# Fitting a Helical Minibinder to a GatB/YqeY Domain

The binder covers a long, mostly helical surface of a bacterial GatB/YqeY domain-containing protein. Basic side chains crowd one end, methionines lie near the middle, and the far end offers a hydrophobic patch beside a pair of glutamates.

Target sequence: MSNINEKIKADLKEAMKSGDTEKRDVLRMVDSMIKNVEIEKGKRETGLSDEEIMEVMMRAVKQRKDSASQFIAGGRPELAEKEQREIDIIAAYLPEQLSKEEITKVVREVIAELGAVSKNDMGKVMGQIMGKLKGKADGNIVKELVASEFEKVK

Starting sequence of the 77-residue binder: SLEELIRQHNEAVRRYNIAKRAYAIVQKKYVDNDANGGDDRALDSLYAYLIYFLANLIRALLIRIHFLELAIARARQ

The two are predicted to dock like this:
């Protein structure tokens, strides 16, 4: 069982006891997302790895970032602040996220190591990069940066 | 039109309220199933799916409601 998943379950139980309703609701949503992925991947017995848990949590963060932007555009910045507080709760379980510059450095290093020269190698390149980043970067951001580096090559 | 925006807003509010009531029911069932040993895997799986689905639906409807309110305010200027 994942160390992150064990901590999430323990903290959810504690939040229920202490009456921390905001943290409880966030962690319950994350727990439900983890279970849905376990079912989808057929991993109810083994559970998800720490890397798979981190991917679920990064998706939860992305959803809340998108919602915060839309609440601001919809004239409700206080709802965006609520979304940000939820992001902060989730981020406490994640390693510190890399900047775009740090991610770009890793992207360039992997491309140089692989000798990859075409967009047909995207899956291979992404697999290597995401393995090195280990949940420190959003996969969509990494994909955008990889695509940008491919545009610079010939 | 203003009339169509108001109609859409009223429908979004109606759907939002239904989804919130459904979410509260499912959330209680999810907690109760876990407290009772948590080993009805079919129910656990159903409730986990519904919690995720309804929470996202509620968020989406709330966003839509506020955009419609803004559009209505602009149409009344």
């Amino acid at each position: 069982m994942s160390n992150i998943n064990e901590k999430i379950k323990a903290d959810l139980k504690e939040a229920m006891k202490s009456g921390d309703t905001e943290k409880r609701d966030v962690l319950r949503m994350v727990d439900s997302m983890i279970k849905n992925v376990e079912i989808e991947k057929g991993k109810r017995e083994t559970g998800l790895s720490d890397e798979e848990i981190m991917e679920v949590m990064m998706r939860a963060v992305k959803q809340r970032k998108d919602s915060a932007s839309q609440f601001i555009a919809g004239g409700r910045p206080e709802l965006a602040e609520k979304e940000q507080r939820e992001i902060d709760i989730i981020a406490a379980y994640l390693p510190e996220q890399l900047s775009k510059e740090e991610i770009t450095k890793v992207v360039r290093e992997v491309i140089a190591e692989l000798g990859a020269v075409s967009k047909n190698d995207m899956g291979k390149v992404m697999g290597q990069i995401m393995g090195k980043l280990k949940g420190k970067a959003d996969g969509n951001i990494v994909k955008e940066l990889v695509a940008s580096e491919f545009e610079k090559v010939k | 039109s203003l009339e169509e925006l108001i109609r859409q807003h009223n429908e979004a509010v109606r759907r939002y309220n239904i989804a919130k009531r459904a979410y509260a029911i499912v959330q209680k069932k999810y907690v109760d199933n876990d407290a009772n040993g948590g080993d009805d895997r079919a129910l656990d799986s159903l409730y986990a799916y519904l919690i995720y689905f309804l929470a996202n639906l509620i968020r989406a409807l709330l966003i839509r409601i506020h955009f419609l309110e803004l559009a209505i305010a602009r149409a009344r200027q």

All structures and binding effects here are computed, not measured. Each mutant is built on the best design so far and compared with it. Swaps are always in the binder, and target residues are labelled as such.

## The centre and the far end

The first mutant is I51L/F67H. Both positions lie on binder helix 2, where I51 rests on target S32 and F67 on target Q70, A73 and G74. Predicted binding is enhanced, and both swaps are kept.

H67 retains those neighbours and adds hydrogen bonds to the side chain and backbone of target Q70. L51 only grazes target M29, which binder Y23 now contacts. A polar ring plausibly suits the glutamine, although neither swap is tested alone.

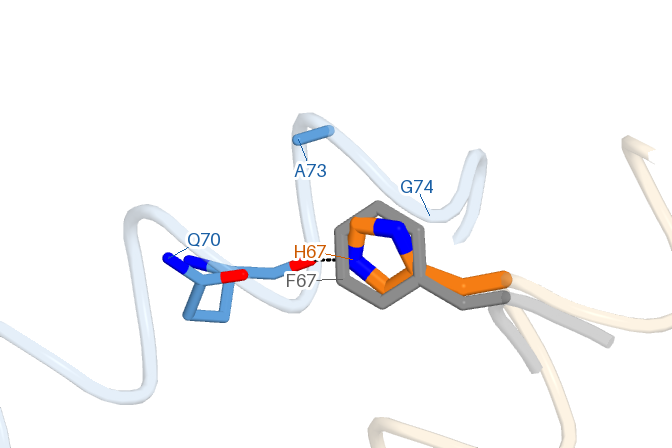
F67H beside target Q70, A73 and G74, with the old side chain gray, the new one orange and target residues blue. In every panel, a dashed line is a polar contact in that particular model; a bond that most other predictions lack is treated as absent in the text.

L62F/E69W enlarges a leucine lying against target F71 and replaces a glutamate with no steady partner. If these swaps were made, binding would probably be severely compromised.

F62 reaches target F71 and L79, and W69 brushes target R76, but binder Y52, R59 and I63 lose contacts with target Q63, S67 and Q70, respectively. The added bulk may unseat helix 2.

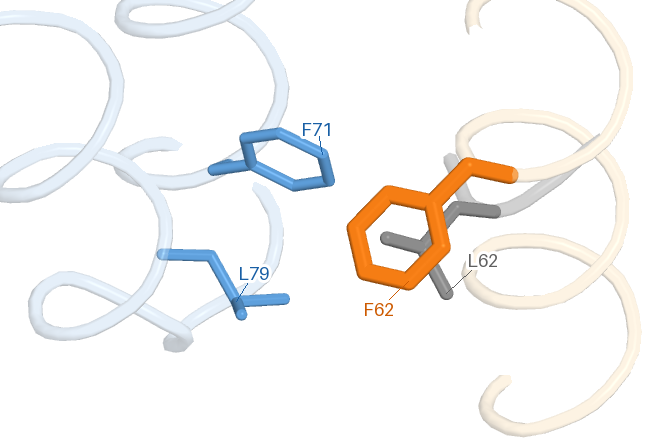
L62F with target F71 and L79.

In D34E/Y52E, the old helix 1 aspartate has no steady contact, while Y52 lies on target M29 and M33 and hydrogen-bonds to target Q63. Modelled in complex, the variant is seemingly a stronger binder, and it becomes the best design so far.

E34 forms a salt bridge with target K35, despite approaching target D31. E52 stays on target M33, hydrogen-bonds to target N36 and pairs with the target's own R59. Either new charge pair could explain the gain.

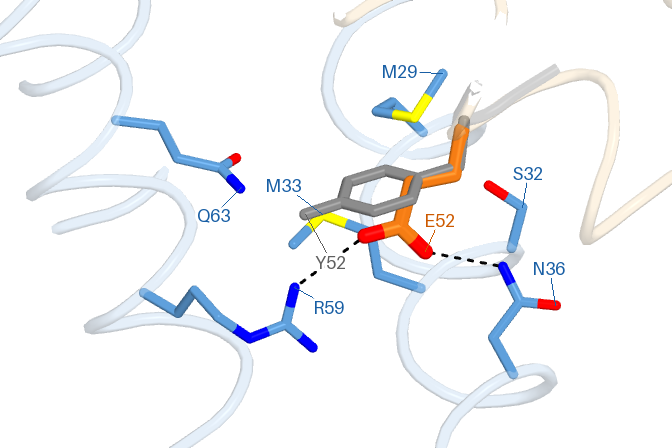
Y52E among target M29, M33, N36, R59 and Q63.

R41F/E52Y/I63E replaces an arginine beside target R44, the glutamate paired with target R59, and an isoleucine nestled against target S67, Q70 and F71. Our model estimates that binding is greatly diminished.

The binder cannot be placed reliably, so its new contacts are unknown. A charge against the ring of target F71 is one plausible cost.

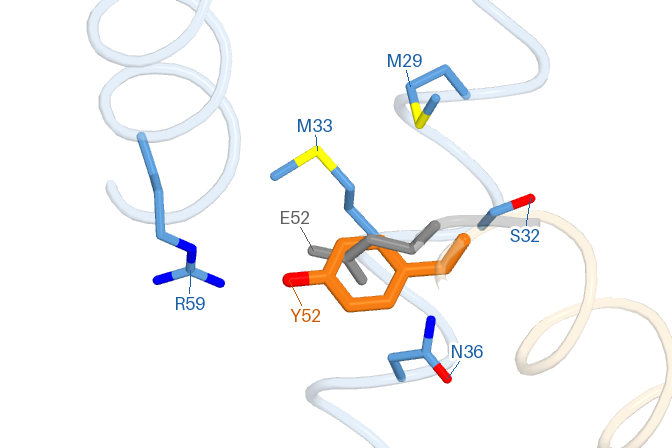
E52Y with target M29, M33, N36 and R59.

E34T/I63T puts threonine in place of the partner of target K35 and that same isoleucine. In this mutant, predicted binding falls sharply.

T34 loses the salt bridge, while T63 keeps target Q70 and F71 but loses target S67. Shorter reach at either position, or a less hydrophobic surface at 63, may be responsible.

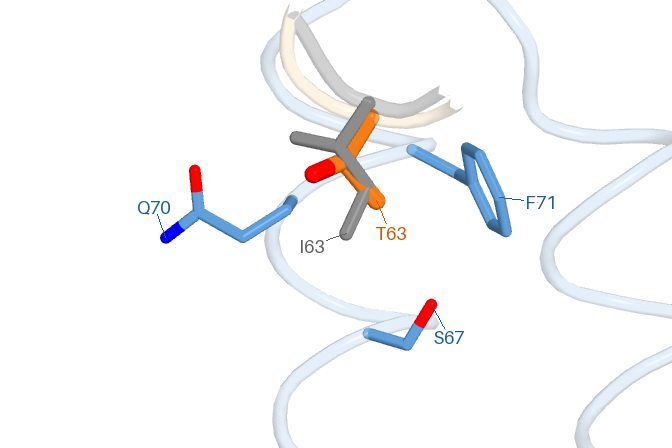
I63T with target S67, Q70 and F71.

## The basic end and its neighbours

R41E/L51I reverses the charge beside target R44 and changes a leucine that skims target M29 and S32. With these swaps, binding would probably be about the same, so they are not kept.

E41 hardly reaches target R44. I51 settles against target R28 and S32, while helix 1 gains some contacts and loses others, so the effects may cancel.

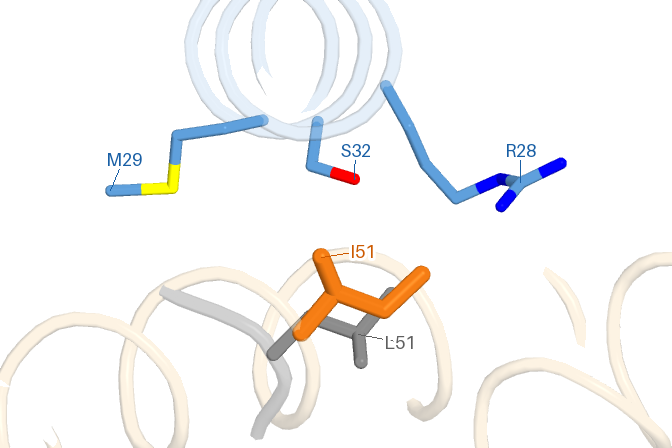
L51I with target R28, M29 and S32.

Y23F/Q27D/N56E alters a tyrosine on target M29, a glutamine grazing target D25 and R28, and an asparagine grazing target Q63. The modelled variant is seemingly a weaker binder.

F23 stays on target M29, D27 forms a salt bridge with target R28, and E56 hydrogen-bonds to target Q63. These favorable-looking contacts do not explain the loss.

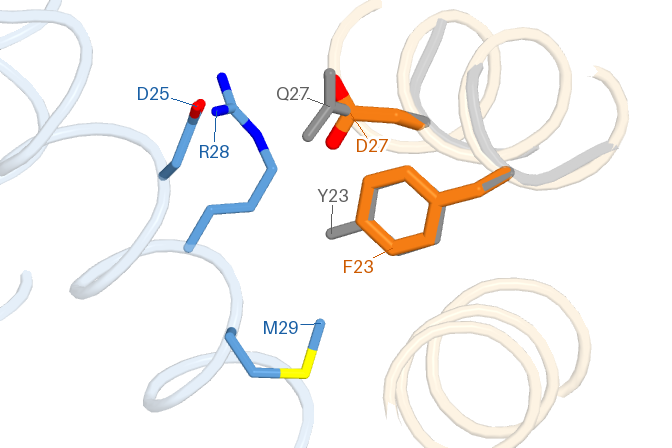
Q27D and Y23F with target D25, R28 and M29.

S45D/L51I replaces a serine hydrogen-bonded to target R44, along with the loosely placed leucine. Our model estimates little change in binding, and neither swap is carried forward.

D45 pairs with target R44 and leans on target I39, while I51 again meets target R28 and S32. A salt bridge may add little over the hydrogen bond it replaces, because charged groups pay more to shed water.

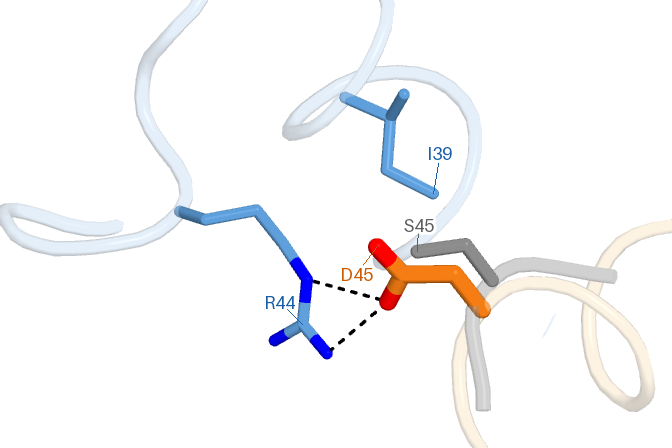
S45D with target I39 and R44.

## Polar contacts along both helices

E34W/E52Q/R59H removes the glutamates paired with target K35 and R59, plus the binder arginine that bridges target E83 and E86. Computed binding of this mutant is greatly diminished.

No dependable arrangement of the complex emerges. Losing charge pairs along the whole interface is a likely cause, but no single swap can be blamed.

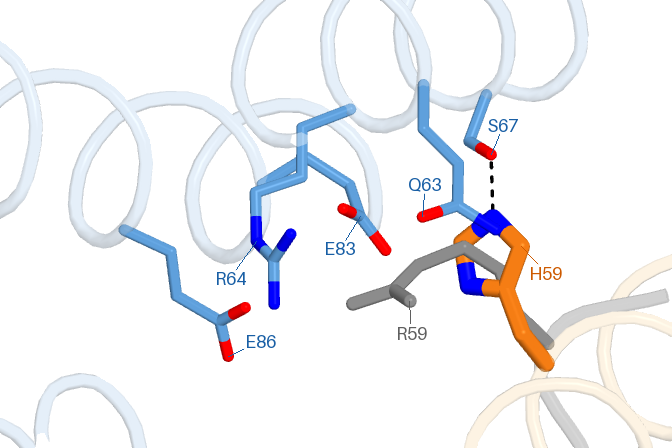
Binder R59H with target R64, S67, E83 and E86.

Y30F/Y49E changes two tyrosines: Y30 hydrogen-bonds to target D31 and K35, and Y49 has a backbone hydrogen bond with target N36. If both were swapped, binding would probably be badly compromised.

F30, lacking the hydroxyl, loses its hydrogen bonds and only skims target S32 and K35. E49 keeps the backbone bond. The cost could lie in the missing hydroxyl or in exchanging a ring for a charge at 49.

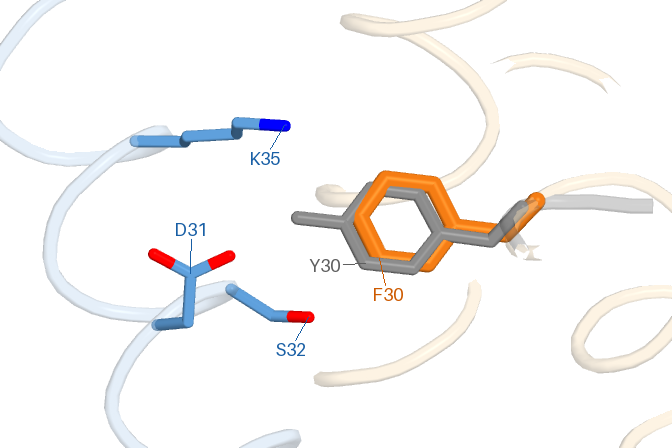
Y30F with target D31, S32 and K35.

Y30D/R41H changes that same Y30 and the arginine against target R44. Modelled with the target, the variant seems no different as a binder and is not kept.

D30 brushes target R28 and K35, H41 brushes target R44, and binder E34 loses both its salt bridge and its unfavorable approach to target D31. The hydrogen bonds of Y30 appear dispensable here, which shifts suspicion toward Y49E in the previous mutant.

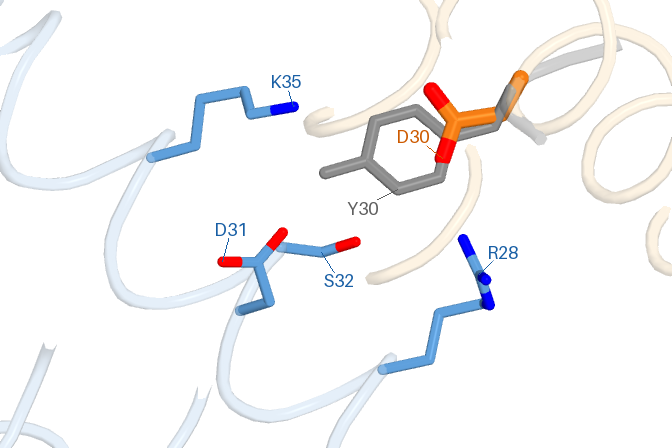
Y30D with target R28, D31, S32 and K35.

R41Y/E52I again replaces the neighbour of target R44, together with the glutamate contacting target M33, N36 and R59. Our model estimates that binding is diminished.

Y41 rests on target R44. I52 fits against target S32, M33 and N36 without the polar bonds, and binder S45 and A48 lose hydrogen bonds too. Hydrophobic contact alone seems a poor substitute for glutamate here.

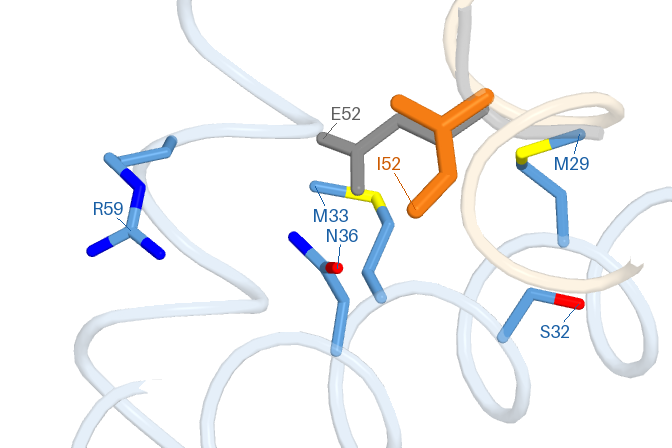
E52I with target S32, M33, N36 and R59.

## Where helix 1 meets the target

In Q27D/N33F/L51I, the old glutamine lightly touches target D25 and R28, the asparagine has no steady contact, and the leucine skims target M29 and S32. Predicted binding is enhanced, and all three swaps are carried forward.

D27 bridges target R24 and R28, I51 lies on target R28 and S32, and F33 finds no partner. Binder Y30 and E34 also engage target R28. Surrounding that arginine may be the benefit, but Q27D and L51I each appeared earlier without a gain, so credit belongs to the combination.

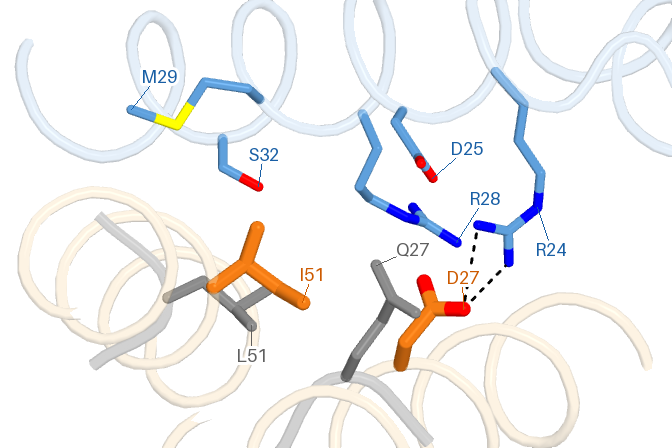
L51I and Q27D with target R24, R28, M29 and S32.

## The length of helix 2 and its flank

A48F/R59H/I63E changes an alanine close against target S32 and K35, the arginine bridging target E83 and E86, and the isoleucine on target F71. With these swaps, binding would probably be severely compromised.

The model finds no convincing placement. Crowding, lost salt bridges and a charge on a hydrophobic patch could all contribute.

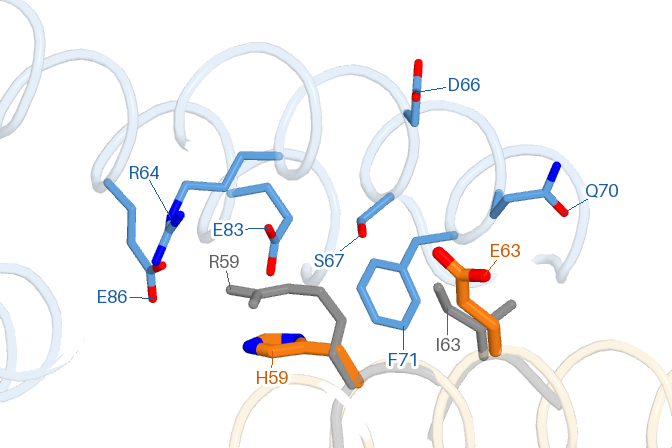
R59H and I63E, laid onto the earlier design's pose, with target S67, Q70, F71, E83 and E86.

R7E/S45D/L62N alters an arginine with no steady contact, the serine touching target I39 and R44, and the leucine on target F71 and L79. The modelled variant seems to bind about as well and is set aside.

E7 has no partner, D45 again pairs with target R44, and N62 keeps only target F71. Position 62 apparently tolerates a modest polar residue, unless the other swaps mask a cost.

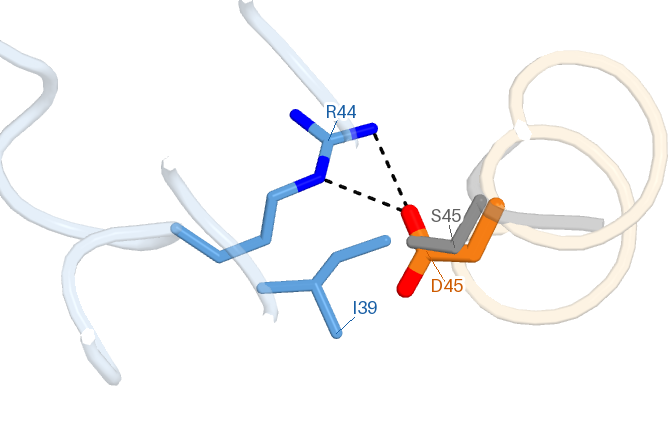
S45D beside target I39 and R44.

S45Y/E52N/H67S replaces side chains hydrogen-bonded to target R44, N36 and Q70, respectively. Our model estimates that binding weakens.

Y45 spreads over target K35, I39 and R44 and hydrogen-bonds to target E38. However, N52 makes only glancing contacts and S67 no steady ones. Shortening these two probably outweighs anything the tyrosine adds.

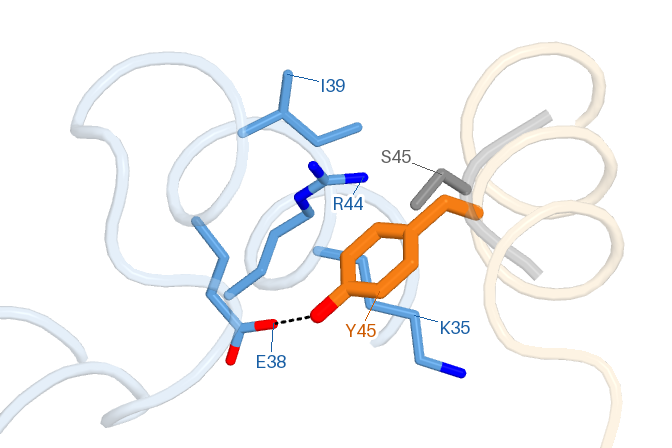
S45Y with target K35, E38, I39 and R44.

E34R/A55R/R59W changes the glutamate paired with target R28, an alanine on target M29, and the arginine bridging target E83 and E86. Predicted binding of this mutant drops steeply.

R34 sits near target K35, and R55, though paired with target E86, approaches target R64. W59 hydrogen-bonds to target S67 and E83 but cannot form salt bridges. Repulsion and lost charge pairing are the likely penalties.

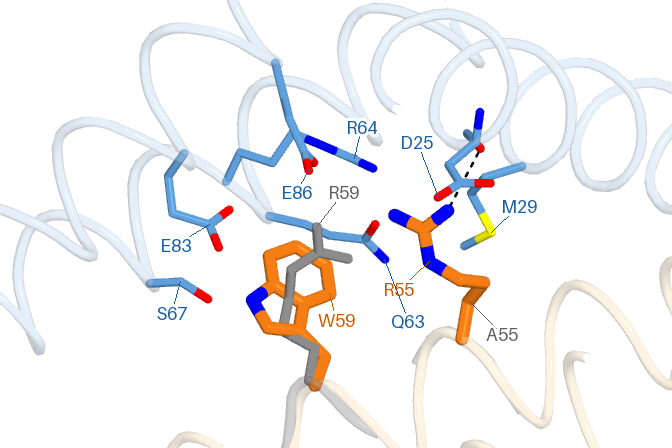
R59W and A55R with target D25, M29, R64, S67, E83 and E86.

V31A/A48L shrinks a helix 1 valine grazing target M16, R24 and R28, and enlarges the alanine against target S32 and K35. If these swaps were made, binding would probably be much poorer.

A31 brushes only target R28. L48 keeps the alanine's contacts, but binder Y30 loses its hold on target R28 and K35, and binder D44 no longer lies against that lysine. The leucine may wedge the surfaces apart, though V31A could contribute.

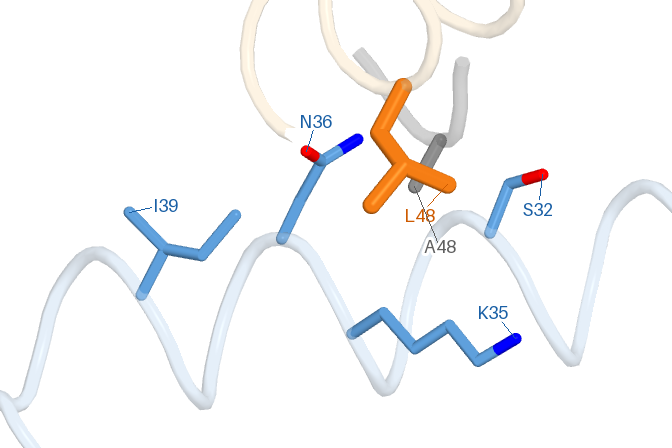
A48L with target S32, K35, N36 and I39.

D44P/I51M replaces an aspartate bridging target K35 and R44, and the isoleucine on target R28 and S32. In the modelled complex, the variant is seemingly a weaker binder.

P44 only grazes target R44, M51 keeps just target R28, and binder D27 and E34 each lose a salt bridge. Proline removes a charge and may also distort the helix.

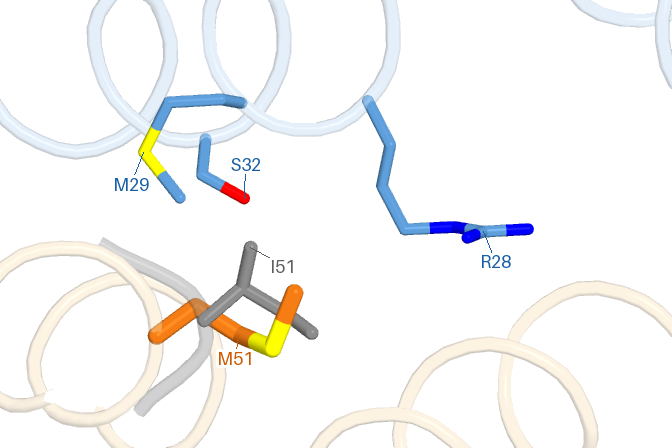
I51M with target R28, M29 and S32.

## The whole interface

The best design overall carries Q27D/N33F/D34E/Y52E/F67H, with position 51 back at isoleucine, and is predicted to bind far better than the start.

Final sequence: SLEELIRQHNEAVRRYNIAKRAYAIVDKKYVDFEANGGDDRALDSLYAYLIEFLANLIRALLIRIHHLELAIARARQ

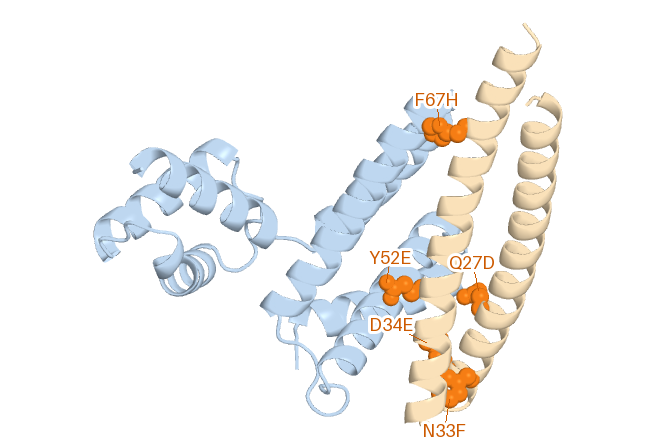
The final complex, target pale blue and binder pale orange, with side chains that differ from the start as orange spheres.

Because the swaps come in groups, preferences at single positions remain inferences. At the basic end, the predictions favor acidic binder residues: D27 and E34 facing the target's R24 and R28, and D44 between target K35 and R44. Binder positions 41 and 45 tolerate some change, but acids there bring no clear gain.

In the centre, they favor small residues at binder positions 48 and 55, a retained Y49, isoleucine or leucine at 51, and glutamate at 52, which can lie on the target's methionines while hydrogen-bonding to target N36. At the far end, they favor binder R59 against target E83 and E86, hydrophobic I63 on target F71, and a polar ring at 67 beside target Q70.

The predictions argue against extra bulk at binder positions 48 and 62, polar or charged residues at 63, proline at 44, and new positive charges facing the target's lysines and arginines.